Shaping a minibinder against a bacterial DNA-binding protein

A lone phenylalanine supplies the only aromatic ring at this site on the target, a bacterial DNA-binding protein. The binder is a helical minibinder of 69 residues. Every structure and binding effect described here is computed rather than measured.

Target sequence: MNKAELVESIAEMTNLPKAVCKDALEACLDSITQALKSNKSVVLTGFGSFKVAKRKARMGVNPATGKKMQIPARKVARFSPGKALRGLIK

Starting binder: SSSERERRAILRLLLPLLVAAAQNIDSLSPRKRRRARRAYRIFLEAFEEHGIAREYPEDIEIIRRAAAQ

Each design alters the incumbent, the best binder so far. Residues belong to the binder unless marked as the target's.

1. Leu18 grazes target Ala24 and Cys28, loop residue Leu28 rests on target Ala27 and Asp30, and Ile42 meets target Val20. What would you expect from Leu18 to Lys, Leu28 to Phe and Ile42 to His? Prediction: Expect much weaker binding. No reliable complex emerges, perhaps because lysine and histidine bring polar groups to a nonpolar surface.

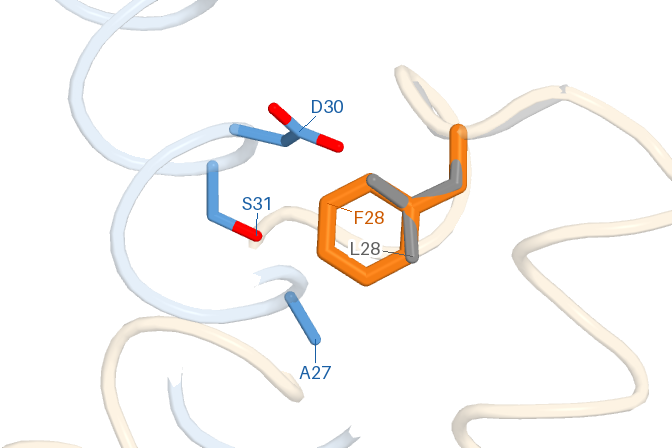
Leu28 to Phe is overlaid on the earlier pose, with the old side chain gray, the new one orange, and target Ala27, Asp30 and Ser31 blue. Dashes in these pictures mark polar contacts in a single prediction; the text follows the consensus of the predictions, so the two can differ.

2. Arg7 in helix 1 touches target Thr14 and Asn15. In helix 2, Arg35 meets target Asp23, and Ala39 target Val20 and Ala24. Would Arg7 to Asp, Arg35 to Val and Ala39 to Leu make binding worse or better? Prediction: Far worse. The binder's placement becomes uncertain. Leucine may overfill alanine's space, and losing the arginines may also matter.

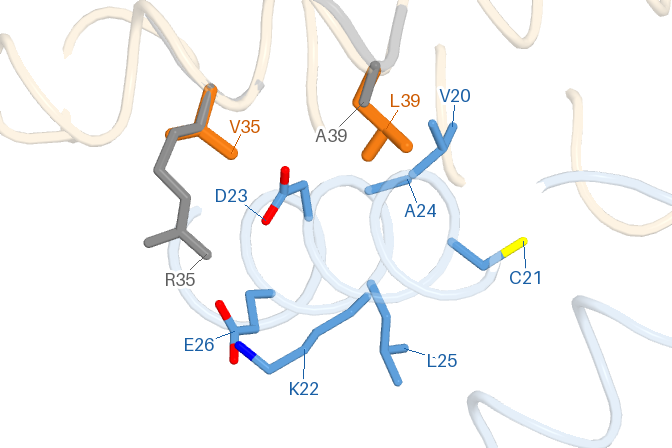
Ala39 to Leu and Arg35 to Val are overlaid on the earlier pose near target Val20, Asp23 and Ala24.

3. Ile10 in helix 1 lies against target Met13, while Ile63 in helix 3 makes no lasting contact. Up, down or flat: how do Ile10 to Phe and Ile63 to Val affect binding? Prediction: Flat. The ring reaches target Ile10 and Thr14 as well as Met13, but the broader contact brings no evident gain.

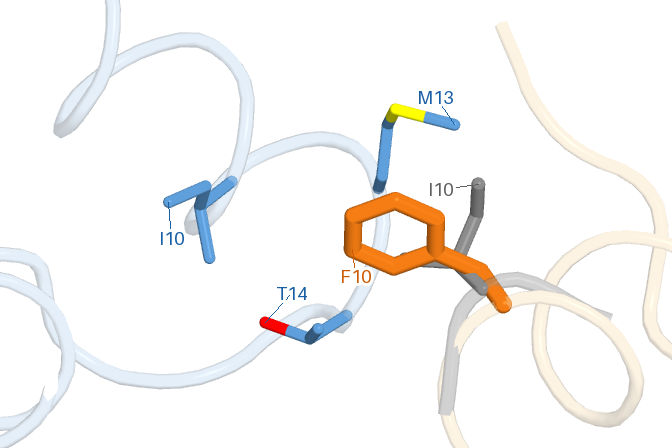
Ile10 to Phe appears beside target Ile10, Met13 and Thr14.

4. Along helix 1, Leu14 skims target Ile10 and Thr14, Ala21 touches target Cys28 and hydrogen-bonds through its backbone to target Ser31, and Ser27 meets target Gln34. Would Leu14 to Lys, Ala21 to Thr and Ser27 to Gln compromise the binder's hold? Prediction: Yes, probably severely. No bound arrangement is convincing. A partly buried lysine or a crowded, branched threonine could be responsible.

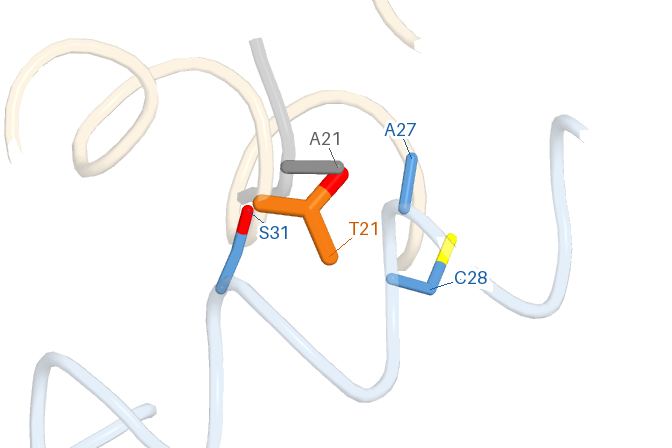
Ala21 to Thr is shown with target Ala27, Cys28 and Ser31.

5. In helix 2, Lys32 forms a salt bridge with target Asp30, Phe43 nestles among target Leu16, Val20, Cys21 and Ala24, and Ala46 touches target Leu16. Can Lys32 to Ser, Phe43 to Leu and Ala46 to Ser be regarded as beneficial? Prediction: No, they are highly detrimental. Docking becomes unreliable, plausibly because a charge pair and nonpolar packing are sacrificed together.

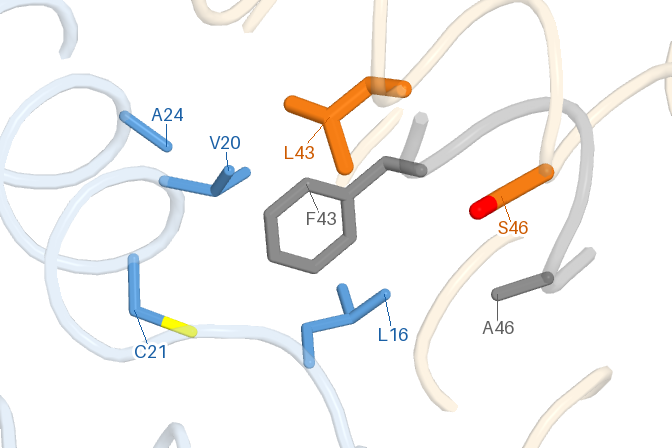
Phe43 to Leu and Ala46 to Ser appear with target Leu16, Val20, Cys21 and Ala24.

6. Leu17 in helix 1 leans on Leu44 in a target strand, and Ile42 in helix 2 on target Val20. Do Leu17 to Phe and Ile42 to Pro leave binding unchanged? Prediction: No, binding goes up sharply, and both changes enter the incumbent. Phe17 keeps target Leu44 and reaches target Phe47, while Pro42 still meets target Val20. Ile10 gains target Thr14, Ala21 gains target Ala27, and Asn24 loses target Ser31. Aromatic packing is a plausible reason, though proline, which often bends helices, may also adjust the fit.

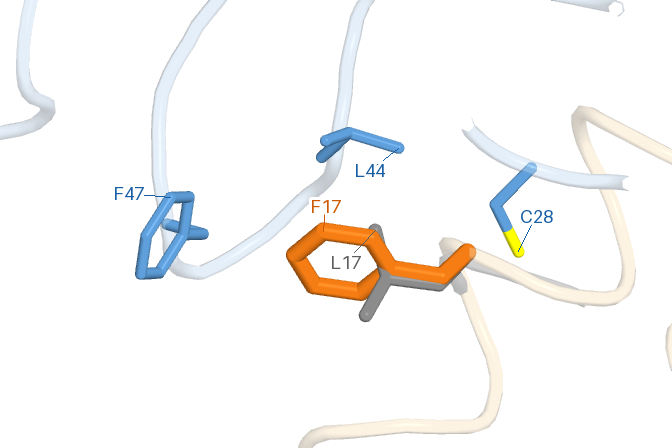
Leu17 to Phe is shown with target Cys28, Leu44 and Phe47.

7. Ala20 brushes target Ser31, Val42 and Leu44, Leu28 touches target Asp30, and Phe43 covers the patch around target Val20. What would you expect from Ala20 to Leu, Leu28 to Phe and Phe43 to Ala? Prediction: Expect far weaker binding. The binder finds no definite seat. Removing the ring at 43 probably leaves a gap, and the enlarged residues may clash.

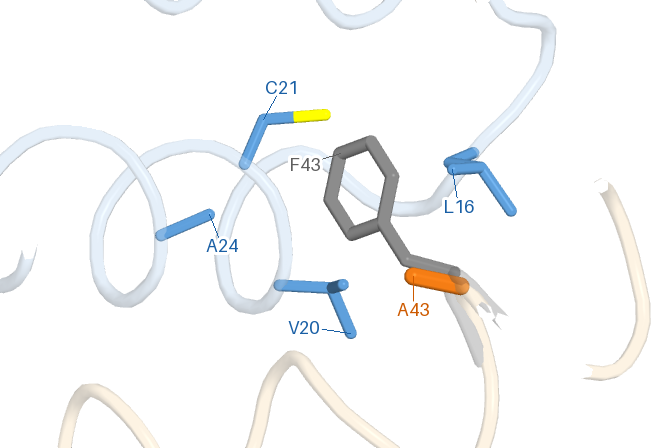
Phe43 to Ala is overlaid on the earlier pose beside target Leu16, Val20, Cys21 and Ala24.

8. Phe17 contacts target Leu44 and Phe47, Ala20 skims the surface nearby, and Phe43 sits against target Leu16, Val20, Cys21 and Ala24. Would Phe17 to Asp, Ala20 to Met and Phe43 to Trp make binding worse or better? Prediction: Much worse. The modelled complex is doubtful. Aspartate is costly to bury among hydrocarbons, and tryptophan may be too large for its patch.

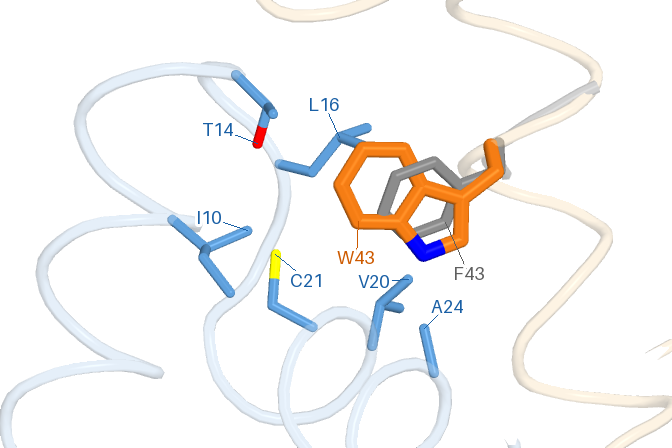
Phe43 to Trp is overlaid on the earlier pose near target Leu16, Val20 and Cys21.

9. Phe17 rests on target Leu44 and Phe47, while Leu18 only just reaches target Ala24 and Cys28. Up, down or flat: how do Phe17 to Tyr and Leu18 to Asp affect binding? Prediction: Steeply down. No clear interface forms. The added hydroxyl and carboxylate may have to shed water without finding polar partners.

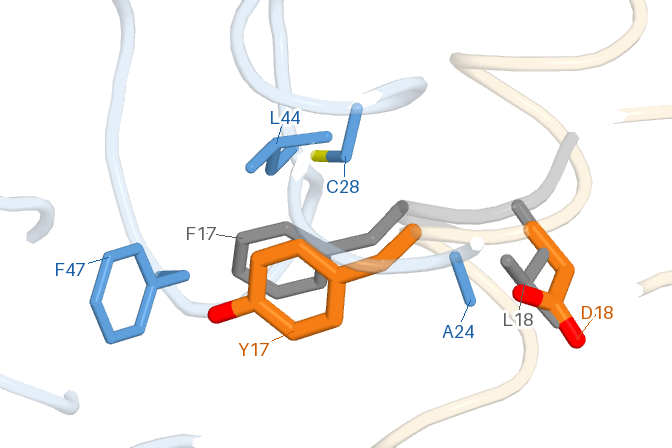
Phe17 to Tyr and Leu18 to Asp appear with target Ala24, Cys28, Leu44 and Phe47.

10. Pro16 touches target Leu44, Leu28 meets target Asp30, and Arg35 forms salt bridges with target Asp23 and Glu26 near the like-charged target Lys22. Would Pro16 to Ile, Leu28 to Glu and Arg35 to Ala compromise the hold? Prediction: Yes, probably badly. The binder cannot be placed with confidence. Adding an acid and removing a base likely suits this acidic stretch poorly.

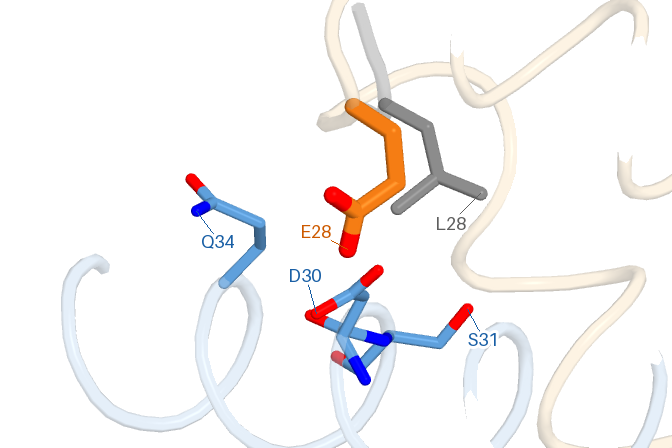
Leu28 to Glu is overlaid on the earlier pose beside target Asp30, Ser31 and Gln34.

11. Pro16 lies on target Leu44, Ala21 on target Ala27 and Cys28, and Pro42 on target Val20. Can Pro16 to Tyr, Ala21 to Tyr and Pro42 to Ile be regarded as beneficial? Prediction: No, they are strongly detrimental. The pairing is left unresolved, possibly because tyrosine cannot fit where alanine meets the target helix.

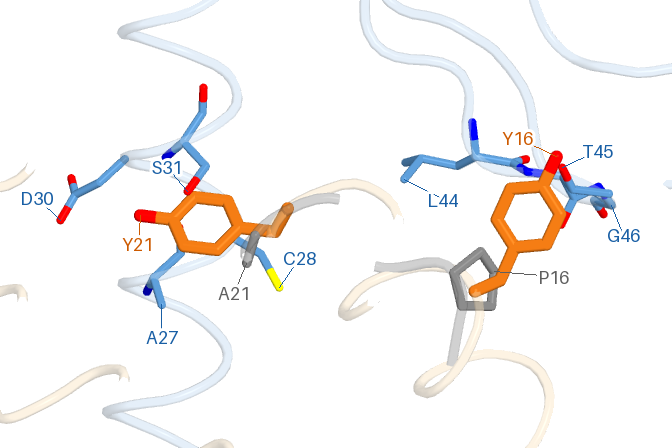
Ala21 to Tyr and Pro16 to Tyr are overlaid on the earlier pose near target Ala27, Cys28 and Leu44.

12. Glu6 has no stable target partner, and Ile10 touches target Met13 and Thr14. Do Glu6 to Arg and Ile10 to Phe leave binding unchanged? Prediction: Yes, roughly, so the incumbent stays. Arg6 finds no partner either. Phe10 adds target Ile10, but Arg35 loses its salt bridge to target Asp23 and Ala46 leaves target Leu16, so gains and losses may cancel.

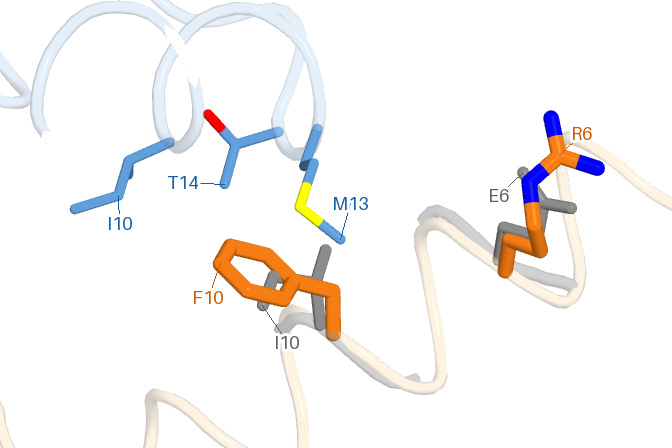
Ile10 to Phe and Glu6 to Arg appear with target Ile10, Met13 and Thr14.

13. In helix 1, Leu13 grazes target Phe47, and Leu18 target Ala24 and Cys28. What would you expect from Leu13 to Met and Leu18 to Tyr? Prediction: Expect much weaker binding. No dependable complex results. Such light contacts explain little, though tyrosine may lack room against the target helix.

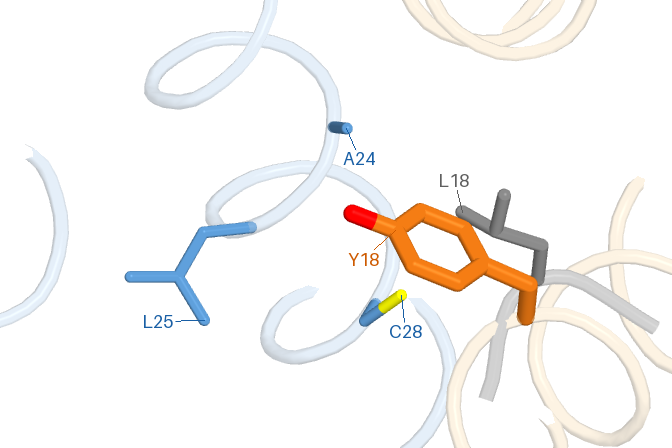
Leu18 to Tyr is shown with target Ala24, Leu25 and Cys28.

14. Glu4 makes no lasting contact, Ile10 meets target Met13 and Thr14, and Tyr40 in helix 2 brushes target Ala27. Would Glu4 to Asp, Ile10 to Phe and Tyr40 to Phe make binding worse or better? Prediction: Better, and all three changes enter the incumbent. Phe10 spans target Ile10, Met13 and Thr14, Arg7 gains a hydrogen bond to the backbone of target Met13, and Asn24 regains target Ser31. Neither Asp4 nor Phe40 steadily touches the target. Since designs 3 and 12 carry Phe10 without benefit, these companions may help indirectly, perhaps by altering how the helices settle.

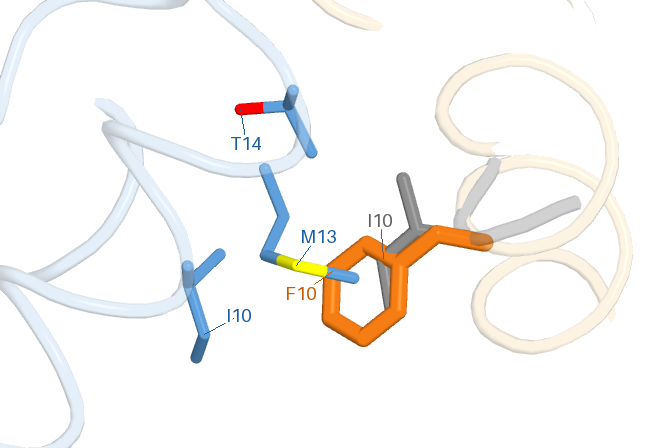
Ile10 to Phe is drawn against target Ile10, Met13 and Thr14.

15. Phe10 covers target Ile10, Met13 and Thr14, while Ser3 and Gln23 lack regular target partners. Up, down or flat: how do Ser3 to Glu, Phe10 to Met and Gln23 to Glu affect binding? Prediction: Flat, and the incumbent stays. The glutamates remain unengaged, Met10 keeps only target Met13, and Arg7 loses its hydrogen bond. This suggests that neither the ring nor that bond is essential.

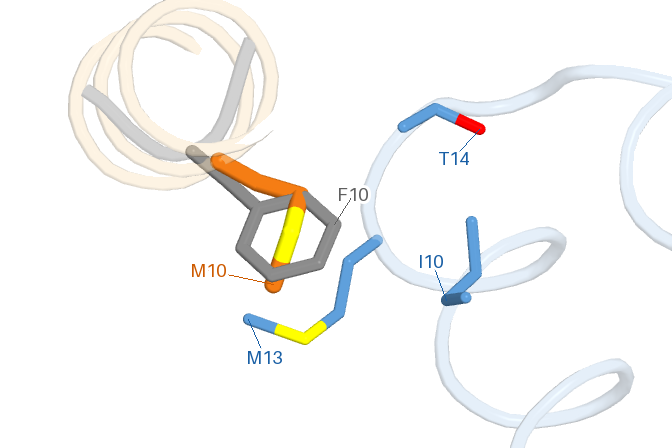
Phe10 to Met appears beside target Ile10, Met13 and Thr14.

16. Phe17 contacts target Leu44 and Phe47, and Ala39 fits against target Val20, Asp23 and Ala24. Would Phe17 to Leu and Ala39 to Gly compromise the hold? Prediction: Yes, probably severely. Leu17 meets target Cys28 and Leu44 but misses Phe47, and Gly39 hardly reaches alanine's partners. Arg38 gains a salt bridge to target Asp23, while Arg7 loses its hydrogen bond and Ala21 leaves target Ala27. Lost packing and glycine's tendency to loosen helices could both contribute.

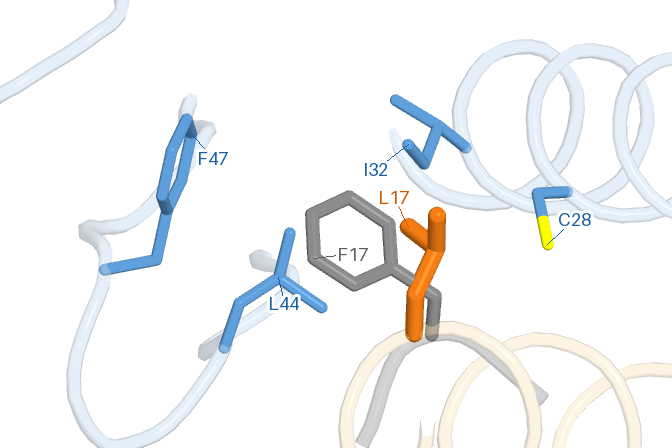
Phe17 to Leu is shown with target Cys28, Ile32, Leu44 and Phe47.

17. Phe10 lies across target Ile10, Met13 and Thr14, Ala39 meets target Val20, Asp23 and Ala24, and Pro42 shares that valine. Can Phe10 to Ile, Ala39 to Gly and Pro42 to Ile be regarded as beneficial? Prediction: No, they are highly detrimental. Binder Ile10 retains only target Met13, and Ile42 holds target Val20, which Gly39 merely skims. Arg7 loses its hydrogen bond and Phe43 loses target Cys21. As position 10 is tolerant elsewhere, poorer seating of helix 2 seems the likelier cause.

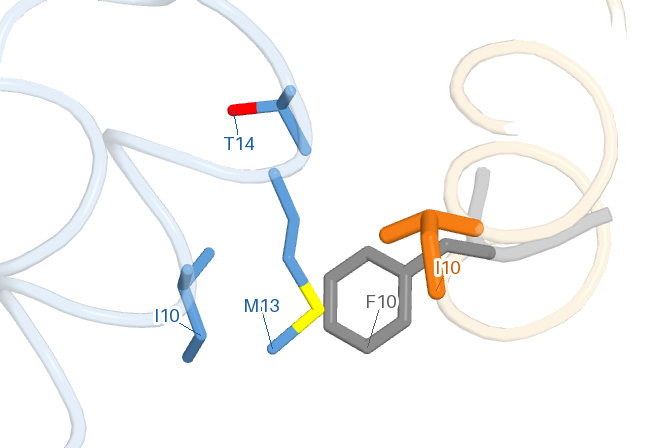
Phe10 to Ile appears with target Ile10, Met13 and Thr14.

18. Leu11 in helix 1 rests on target Thr14, and Ala36 in helix 2 grazes target Ala27. Do Leu11 to Tyr and Ala36 to Val leave binding unchanged? Prediction: No, binding falls sharply. Tyr11 touches target Thr14 and hydrogen-bonds to its backbone, and Val36 presses on target Ala27. However, Arg7 no longer lies against target Thr14 and Asn15, and Ala39 leaves target Ala24. The larger side chains may prop the surfaces apart.

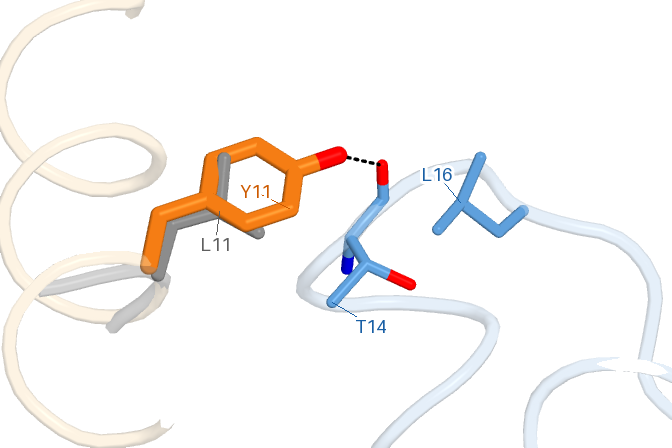
Leu11 to Tyr is shown beside target Thr14 and Leu16.

19. Leu11 touches target Thr14, Ala21 sits against target Ala27 and Cys28, and Arg38 has no consistent contact. What would you expect from Leu11 to Thr, Ala21 to Lys and Arg38 to Asn? Prediction: Expect far weaker binding. No credible arrangement appears, perhaps because a long, charged lysine cannot occupy alanine's snug position.

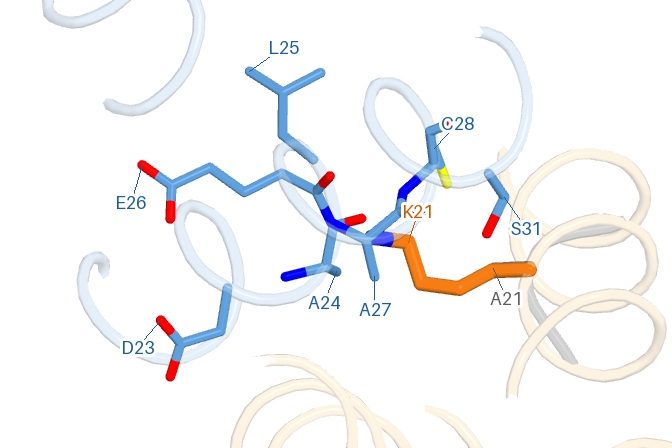
Ala21 to Lys is overlaid on the earlier pose near target Ala27, Cys28 and Ser31.

Design 14 is the best overall and is predicted to bind far better than the start. It carries Glu4 to Asp, Ile10 to Phe, Leu17 to Phe, Tyr40 to Phe and Ile42 to Pro.

Final binder: SSSDRERRAFLRLLLPFLVAAAQNIDSLSPRKRRRARRAFRPFLEAFEEHGIAREYPEDIEIIRRAAAQ

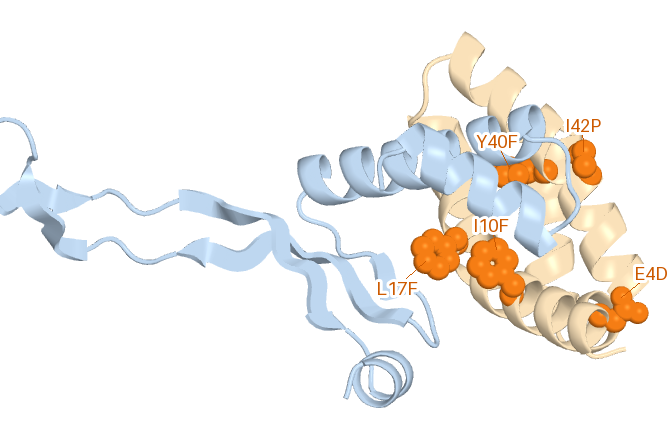
The final complex shows the target in pale blue and the binder in pale orange, with side chains that differ from the start as orange spheres.

What does this target want from a binder? The predictions favor a nonpolar face spread over helices 1 and 2, with Phe17 against target Leu44 and Phe47, and Phe43 among target Leu16, Val20, Cys21 and Ala24. They favor alanine at 21 and 39, where the helices approach closely, and proline at 42 beside target Val20. Positive side chains at 32 and 35 complement target Asp30 and Asp23, while Arg7 and Leu11 cover target Thr14. Position 10 appears to accept isoleucine, methionine or phenylalanine.

The predictions disfavor designs with charged or polar groups at 14, 17 or 18, extra bulk at 20, 21, 36 or 39, glycine at 39, or replacements for Leu28 or Phe43. Because every design combines changes, each of these preferences is an inference.